Researcher: The target is a bacterial YdhG-like domain-containing protein: MAKTDFKSVDEYQDTFQGEKKERLQAIRQTIREAAPDAEEVISYQIPAYKHFGFLIYYSAAKNHISLSYPYSAALLAEFKTELSKYKMSKSALQLPDKEPLPLDLIKRIVQYRMKENELAAASKPSKK

The starting minibinder is: SLERIIRIVRRAFEIARREIERLLRIVREEDLDDDVHDAVLDLMVFHQEYVELFEEFVREHHQ

Co-folded model of the target and the binder:
């Protein structure tokens, strides 16, 4: 029976085995290196990262891992050539289990997201 | 009143949050197809986006 009441990303990842677990660990490590100031949390019972708001989520599906956010048009344009290799839902970049992980692309997307959130926070009125 | 509306909206968001968590659990427990998983994930992502927009409104107009 799969555990679905996670309190940490460690607990989430510990419910997977073999190559799927290794891929989740590699994605986690890549995000943490790209976004050292981001907070790692569980949200909606899946791994999530926060840096001046939500940064990115990932979730294991049956045959892929989804890297999800309501990505901006600017981000999609910036990475258009590299993203054309992957299927996407409305929010999910789909990373097939049978293909090598694009760890450098993941890193650059996360770095881009970090800057987007920082710029948005800097352009907002101060809290009263 | 605005406070009553805020409470009602927050309640609605929390109910939806619990149902989305339940849907993600069902997808995994029943080993449903990737398209189903990602449809629920899309729902989750946009639900969180609307929560954040609403709470920003609240911070600007009410605690």
């Amino acid at each position: 029976m799969a555990k679905t009441d996670f309190k940490s990303v460690d607990e989430y990842q510990d419910t997977f085995q073999g190559e799927k677990k290794e891929r989740l660990q590699a994605i986690r490590q890549t995000i943490r290196e790209a976004a050292p100031d981001a907070e790692e949390v569980i949200s909606y019972q899946i791994p999530a990262y926060k840096h001046f708001g939500f940064l990115i989520y990932y979730s294991a599906a049956k045959n892929h891992i989804s890297l999800s956010y309501p990505y901006s048009a600017a981000l999609l344009a910036e990475f258009k050539t590299e993203l054309s290799k992957y299927k996407m839902s409305k929010s999910a970049l789909q990373l097939p289990d049978k293909e090598p992980l694009p760890l450098d692309l993941i890193k650059r997307i996360v770095q881009y997201r970090m800057k987007e959130n920082e710029l948005a926070a800097a352009s907002k009125p101060s809290k009263k | 009143s605005l406070e009553r509306i805020i409470r009602i909206v927050r309640r609605a968001f929390e109910i939806a949050r619990r149902e989305i968590e339940r849907l993600l659990r069902i997808v995994r427990e029943e080993d449903l197809d990737d398209d189903v998983h990602d449809a629920v994930l899309d729902l989750m992502v946009f639900h969180q986006e609307y929560v954040e927009l609403f709470e920003e409104f609240v911070r600007e107009h009410h605690q």

All structures and binding outcomes here are computed, with no experimental support.

What do threonine in place of binder Asp34 and valines in place of Glu49 and Glu52 do to engagement?

Modeller: Predicted engagement stays about the same, so the starting design remains the baseline. Thr34 loses aspartate's hydrogen bonds to target Lys62, Asn63 and His64, but binder His37 gains one to His64, perhaps compensating.

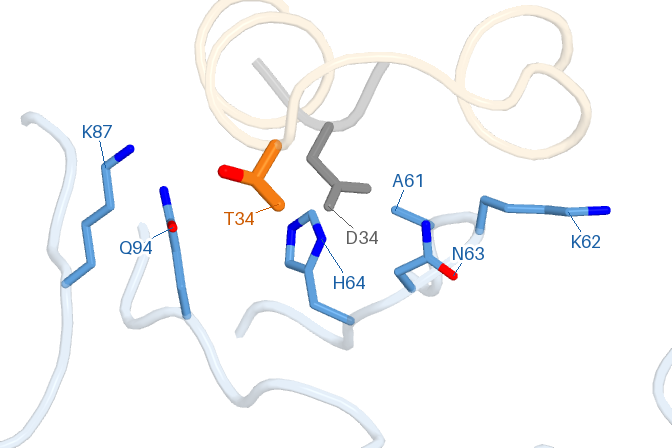
Threonine (orange) in place of Asp34 (gray), near target Lys62, Asn63 and His64 (blue). The close-ups each come from a single predicted structure, whose polar contacts are dashed; the text goes by what most predictions agree on, which may be fewer bonds.

Researcher: Which way do isoleucine in place of His37, serine in place of Met44 and alanine in place of Glu52 push binding?

Modeller: Sharply downward, in the prediction. Ile37 cannot keep histidine's hydrogen bond to target Ser59, and little Ser44 gives up methionine's packing against target Tyr44, Ile46 and Tyr57. Either loss could matter.

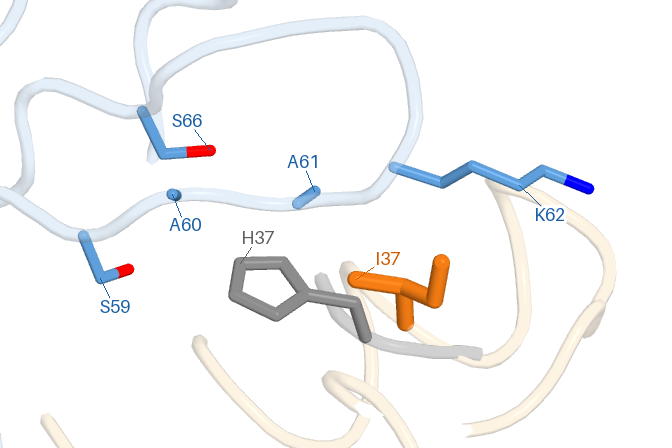
Isoleucine in place of His37, near target Ser59, Ala60 and Ala61.

Researcher: Do leucine in place of Glu21, glutamine in place of Asp38 and methionine in place of Val45 strengthen binding?

Modeller: No, modelled binding weakens. Leu21 keeps the same neighbours, but Gln38 trades a hydrogen bond to target Gln94 for one to Ser89, and Met45 leaves target Tyr69 and Pro70. The longer side chains may fit poorly.

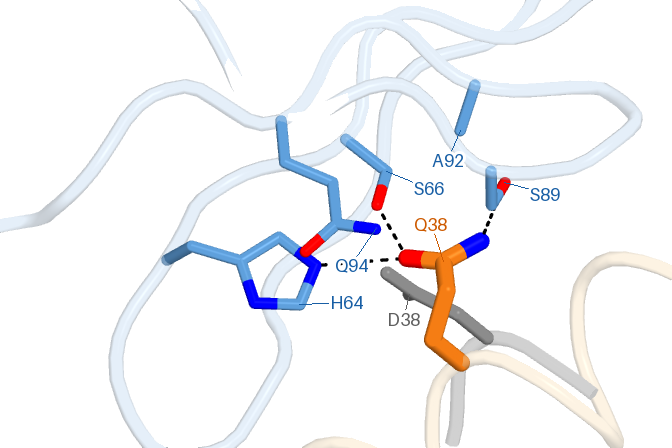
Glutamine in place of Asp38, near target His64, Ser66, Ser89 and Gln94.

Researcher: Does the variant with glutamine in place of Arg25, glycine in place of Asp31 and asparagine in place of His62 bind more tightly?

Modeller: No, predicted binding is essentially unchanged. Gln25 still meets target Thr4, and binder position 62 stays off the interface. Gly31 forfeits a salt bridge to target Lys62, which appears dispensable.

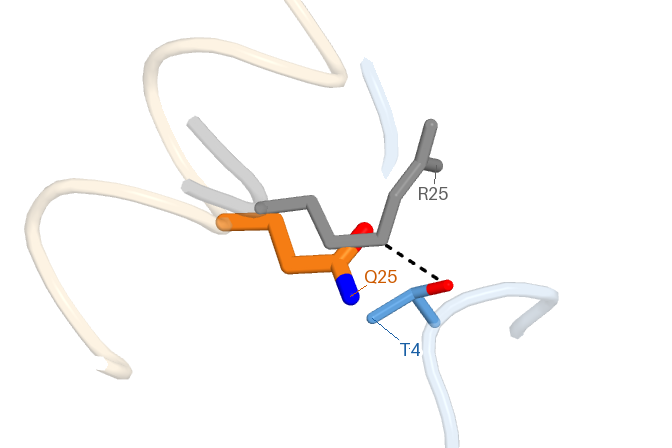
Glutamine in place of Arg25, beside target Thr4.

Researcher: Predict the consequence of those same Arg25 and Asp31 mutations with alanine in place of Val58.

Modeller: Little change is expected. The salt bridge goes again, and neither side chain at binder position 58 engages the target.

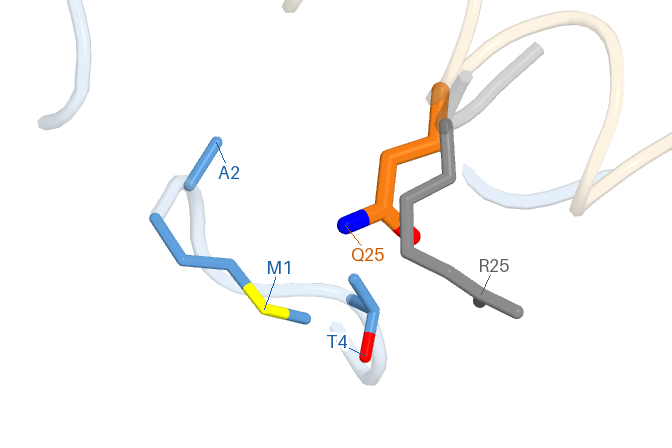
Glutamine in place of Arg25, near target Met1, Ala2 and Thr4.

Researcher: Where do aspartate in place of Val45, proline in place of Glu49 and tyrosine in place of Glu52 move binding?

Modeller: Computed binding stays put. Asp45 loses valine's contact with target Tyr57 but hydrogen-bonds to Ser68 and Ser91, whose hydroxyls may accommodate its charge. Pro49 still rests against target Pro70.

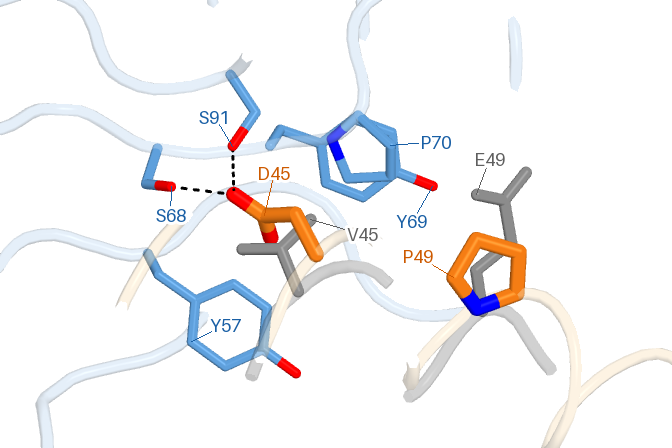
Aspartate in place of Val45 and proline in place of Glu49, near target Ser68, Pro70 and Ser91.

Researcher: Do valine in place of Arg17, threonine in place of Arg25 and glutamate in place of Gln48 bring stronger binding?

Modeller: No, the prediction roughly matches the baseline. Val17 and Thr25 preserve packing against target Tyr44 and Thr4, respectively. Glu48 still hydrogen-bonds to Tyr44, though no longer through its backbone.

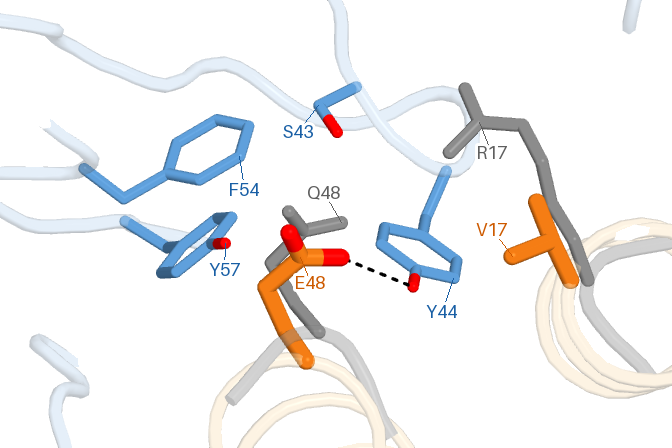
Glutamate in place of Gln48 and valine in place of Arg17, near target Tyr44 and Phe54.

Researcher: Is binding tighter with valine in place of Ile20, glutamate in place of Asp34 and histidine in place of Met44?

Modeller: No, it is predicted to be similar. Glu34 leaves target Lys62, Asn63 and His64 for a salt bridge with Lys87, while new backbone hydrogen bonds to Lys62 may compensate. Val20 and His44 both retain contact with target Tyr44.

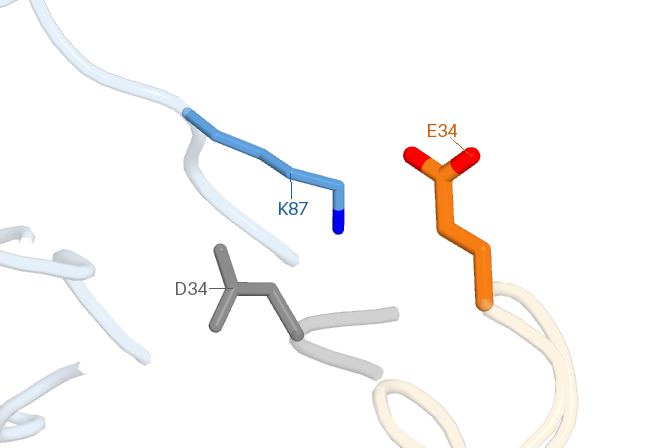
Glutamate in place of Asp34, near target Lys87, with the old binder laid onto the new pose.

Researcher: What follows from histidine in place of Arg17, valine in place of Leu41 and tryptophan in place of Met44?

Modeller: Weaker engagement is expected. Shorter Val41 only grazes target Ser59 and Ser68, where leucine packs, and bulky Trp44 exchanges target Tyr57 for Ser43. A size mismatch at either position is plausible.

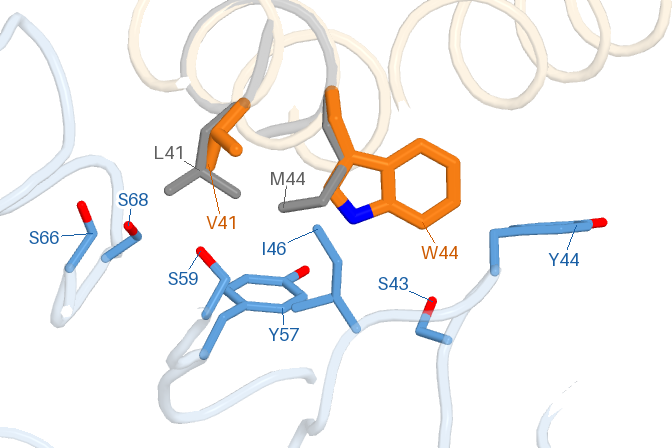
Tryptophan in place of Met44 and valine in place of Leu41, near target Tyr44, Tyr57 and Ser59.

Researcher: In which direction do lysine in place of Leu24, methionine in place of Glu29 and leucine in place of Phe46 push binding?

Modeller: Neither way appreciably, as modelled. Lys24 adds a hydrogen bond to the backbone of target Tyr44, while Leu46 loosens contact with target Pro70. Gains and losses may cancel.

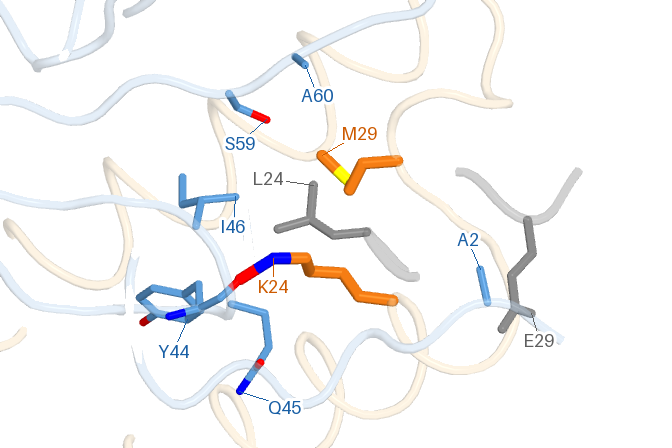
Lysine in place of Leu24 and methionine in place of Glu29, near target Tyr44, Gln45 and Ser59.

Researcher: Do arginine in place of Glu29, glutamate in place of Asp38 and proline in place of Glu49 strengthen binding?

Modeller: No, predicted binding is far weaker, with no reliable placement from which to read contacts. Glu38 might disturb aspartate's hydrogen bonds to target His64, Ser66 and Gln94. Proline can strain helices, but an earlier variant tolerates it here.

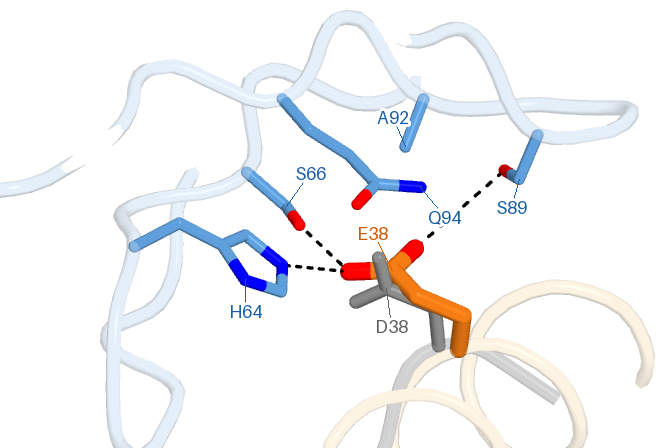
Glutamate in place of Asp38, near target His64, Ser66 and Gln94.

Researcher: Does the variant with lysine in place of Arg17, glycine in place of Asp31 and asparagine in place of His47 bind more tightly?

Modeller: Yes, it is predicted to, and it becomes the baseline. Lys17 keeps the packing against target Tyr44, while Asn47 keeps histidine's hydrogen bond to that tyrosine without its packing. Gly31 also appears in neutral variants, and the contacts leave the gain unexplained.

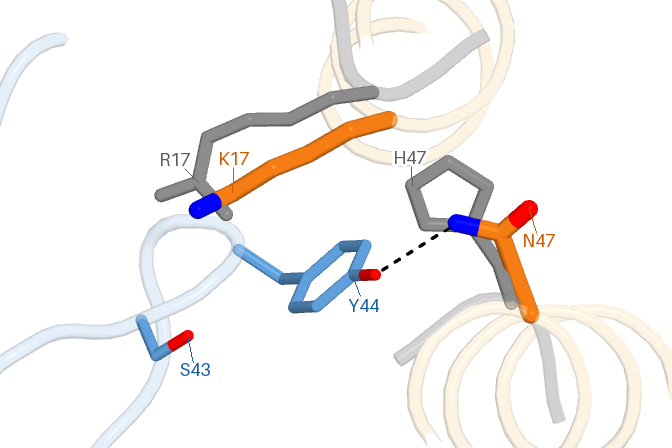
Lysine in place of Arg17 and asparagine in place of His47, near target Ser43 and Tyr44.

Researcher: Predict the effect of tyrosine in place of Glu21, phenylalanine in place of Leu41 and leucine in place of Phe46.

Modeller: Much weaker engagement is expected, and the binder's position becomes uncertain. The new rings might crowd target Tyr44 and Gln45, where Glu21 sits, or target Ser59, where Leu41 sits.

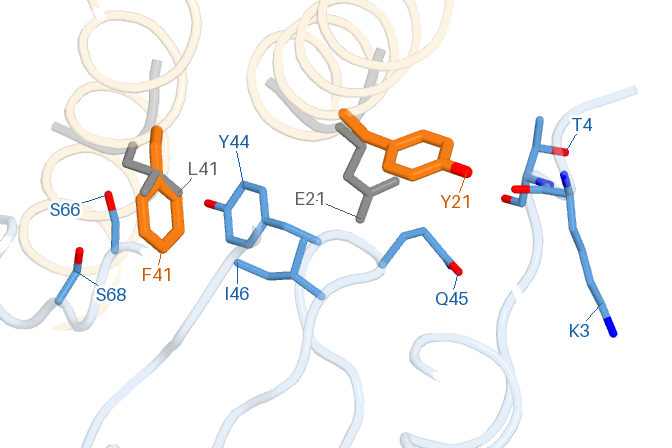
Phenylalanine in place of Leu41 and tyrosine in place of Glu21, near target Tyr44, Gln45 and Ser68.

Researcher: Which way does binding go with lysine in place of Arg28, glutamate in place of Asp38 and aspartate in place of Asn47?

Modeller: Downward, by prediction. Lys28 loses the hydrogen bond to target Thr15's backbone, Glu38 the one to target Gln94, and binder His37 the one to target Ser59. Extra length at position 38 again looks unfavorable, though it is never tested alone.

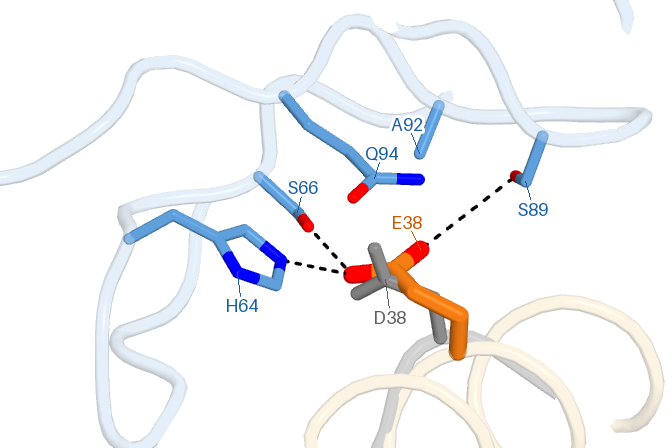
Glutamate in place of Asp38, near target His64, Ser66, Ala92 and Gln94.

Researcher: Do glutamine in place of Glu21, arginine in place of Glu29 and threonine in place of Asp34 improve binding?

Modeller: No, computed binding weakens. Gln21 keeps its neighbours, Arg29 makes no lasting contact, and Thr34 drops the hydrogen bonds to target Lys62, Asn63 and His64. Since Thr34 is tolerated earlier, any cost seems to depend on the surrounding mutations.

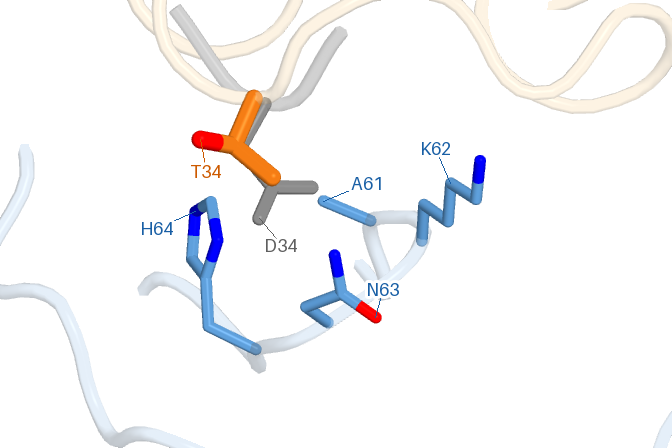
Threonine in place of Asp34, near target Lys62, Asn63 and His64.

Researcher: Is binding tighter with leucine in place of Lys17, methionine in place of Leu24 and valine in place of His37?

Modeller: No, it is predicted to be far weaker. Leu17 still meets target Tyr44 and Met24 settles against target Ile46, but Val37 loses target Ser59 and Ala60 and only brushes Ala61. This echoes Ile37, suggesting that histidine's polar ring matters.

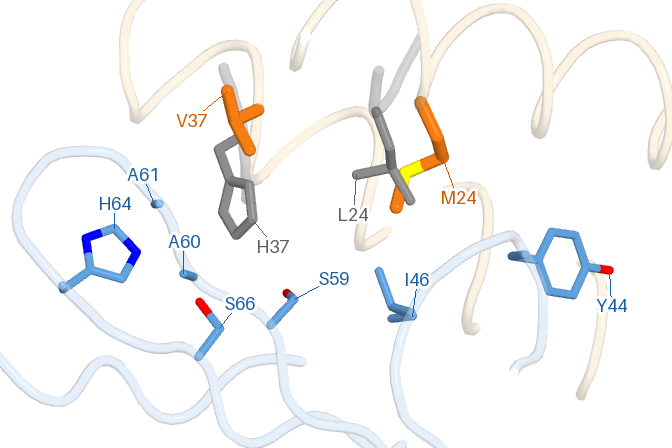
Valine in place of His37 and methionine in place of Leu24, near target Ile46, Ser59 and Ala61.

Researcher: What happens to engagement with alanine in place of Phe46, glutamine in place of Glu49 and valine in place of Glu60?

Modeller: Stronger engagement is predicted, making this the baseline. Ala46 gives up contact with target Pro70, Gln49 keeps it, and Val60 lies off the interface. Removing negative charge might help near this lysine-rich target, but no new contact explains the gain.

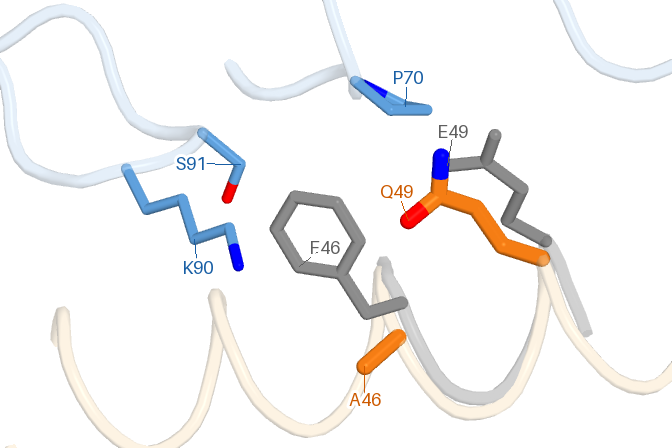
Glutamine in place of Glu49 and alanine in place of Phe46, near target Pro70, Lys90 and Ser91.

Researcher: Which design is best overall?

Modeller: The one carrying Lys17, Gly31, Ala46, Asn47, Gln49 and Val60. Its interface is confidently modelled, and its predicted binding is far better than at the start: SLERIIRIVRRAFEIAKREIERLLRIVREEGLDDDVHDAVLDLMVANQQYVELFEEFVRVHHQ

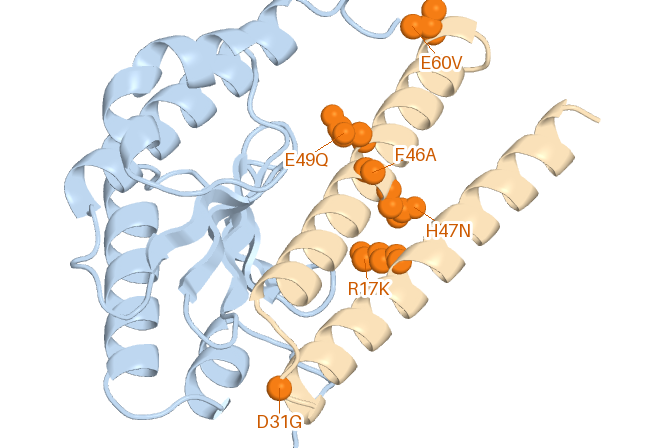
The final complex, with the target pale blue, the binder pale orange and mutated side chains as orange spheres.

Researcher: What does this target want from a binder?

Modeller: The predictions favor a second helix with well-fitted polar side chains: His37 against target Ser59, short Asp38 against target His64, Ser66 and Gln94, and Asp42, never varied, against target Ser89 through Ser91. Binder Asp34 adds hydrogen bonds but is sometimes replaceable. Medium-sized hydrophobic side chains suit binder positions 41 and 44. Target Tyr44 is surrounded by packing from binder Lys17, Ile20, Glu21 and Met44 and hydrogen bonds from Asn47 and Gln48. Neither an acid at binder position 31 nor a ring at 46 appears necessary.

The predictions disfavor branched aliphatic residues at binder position 37, longer side chains at 38, and valine or phenylalanine at 41. Variants replacing Glu21 or introducing Arg29 also fare worse. Because the mutations come in groups, each preference remains an inference.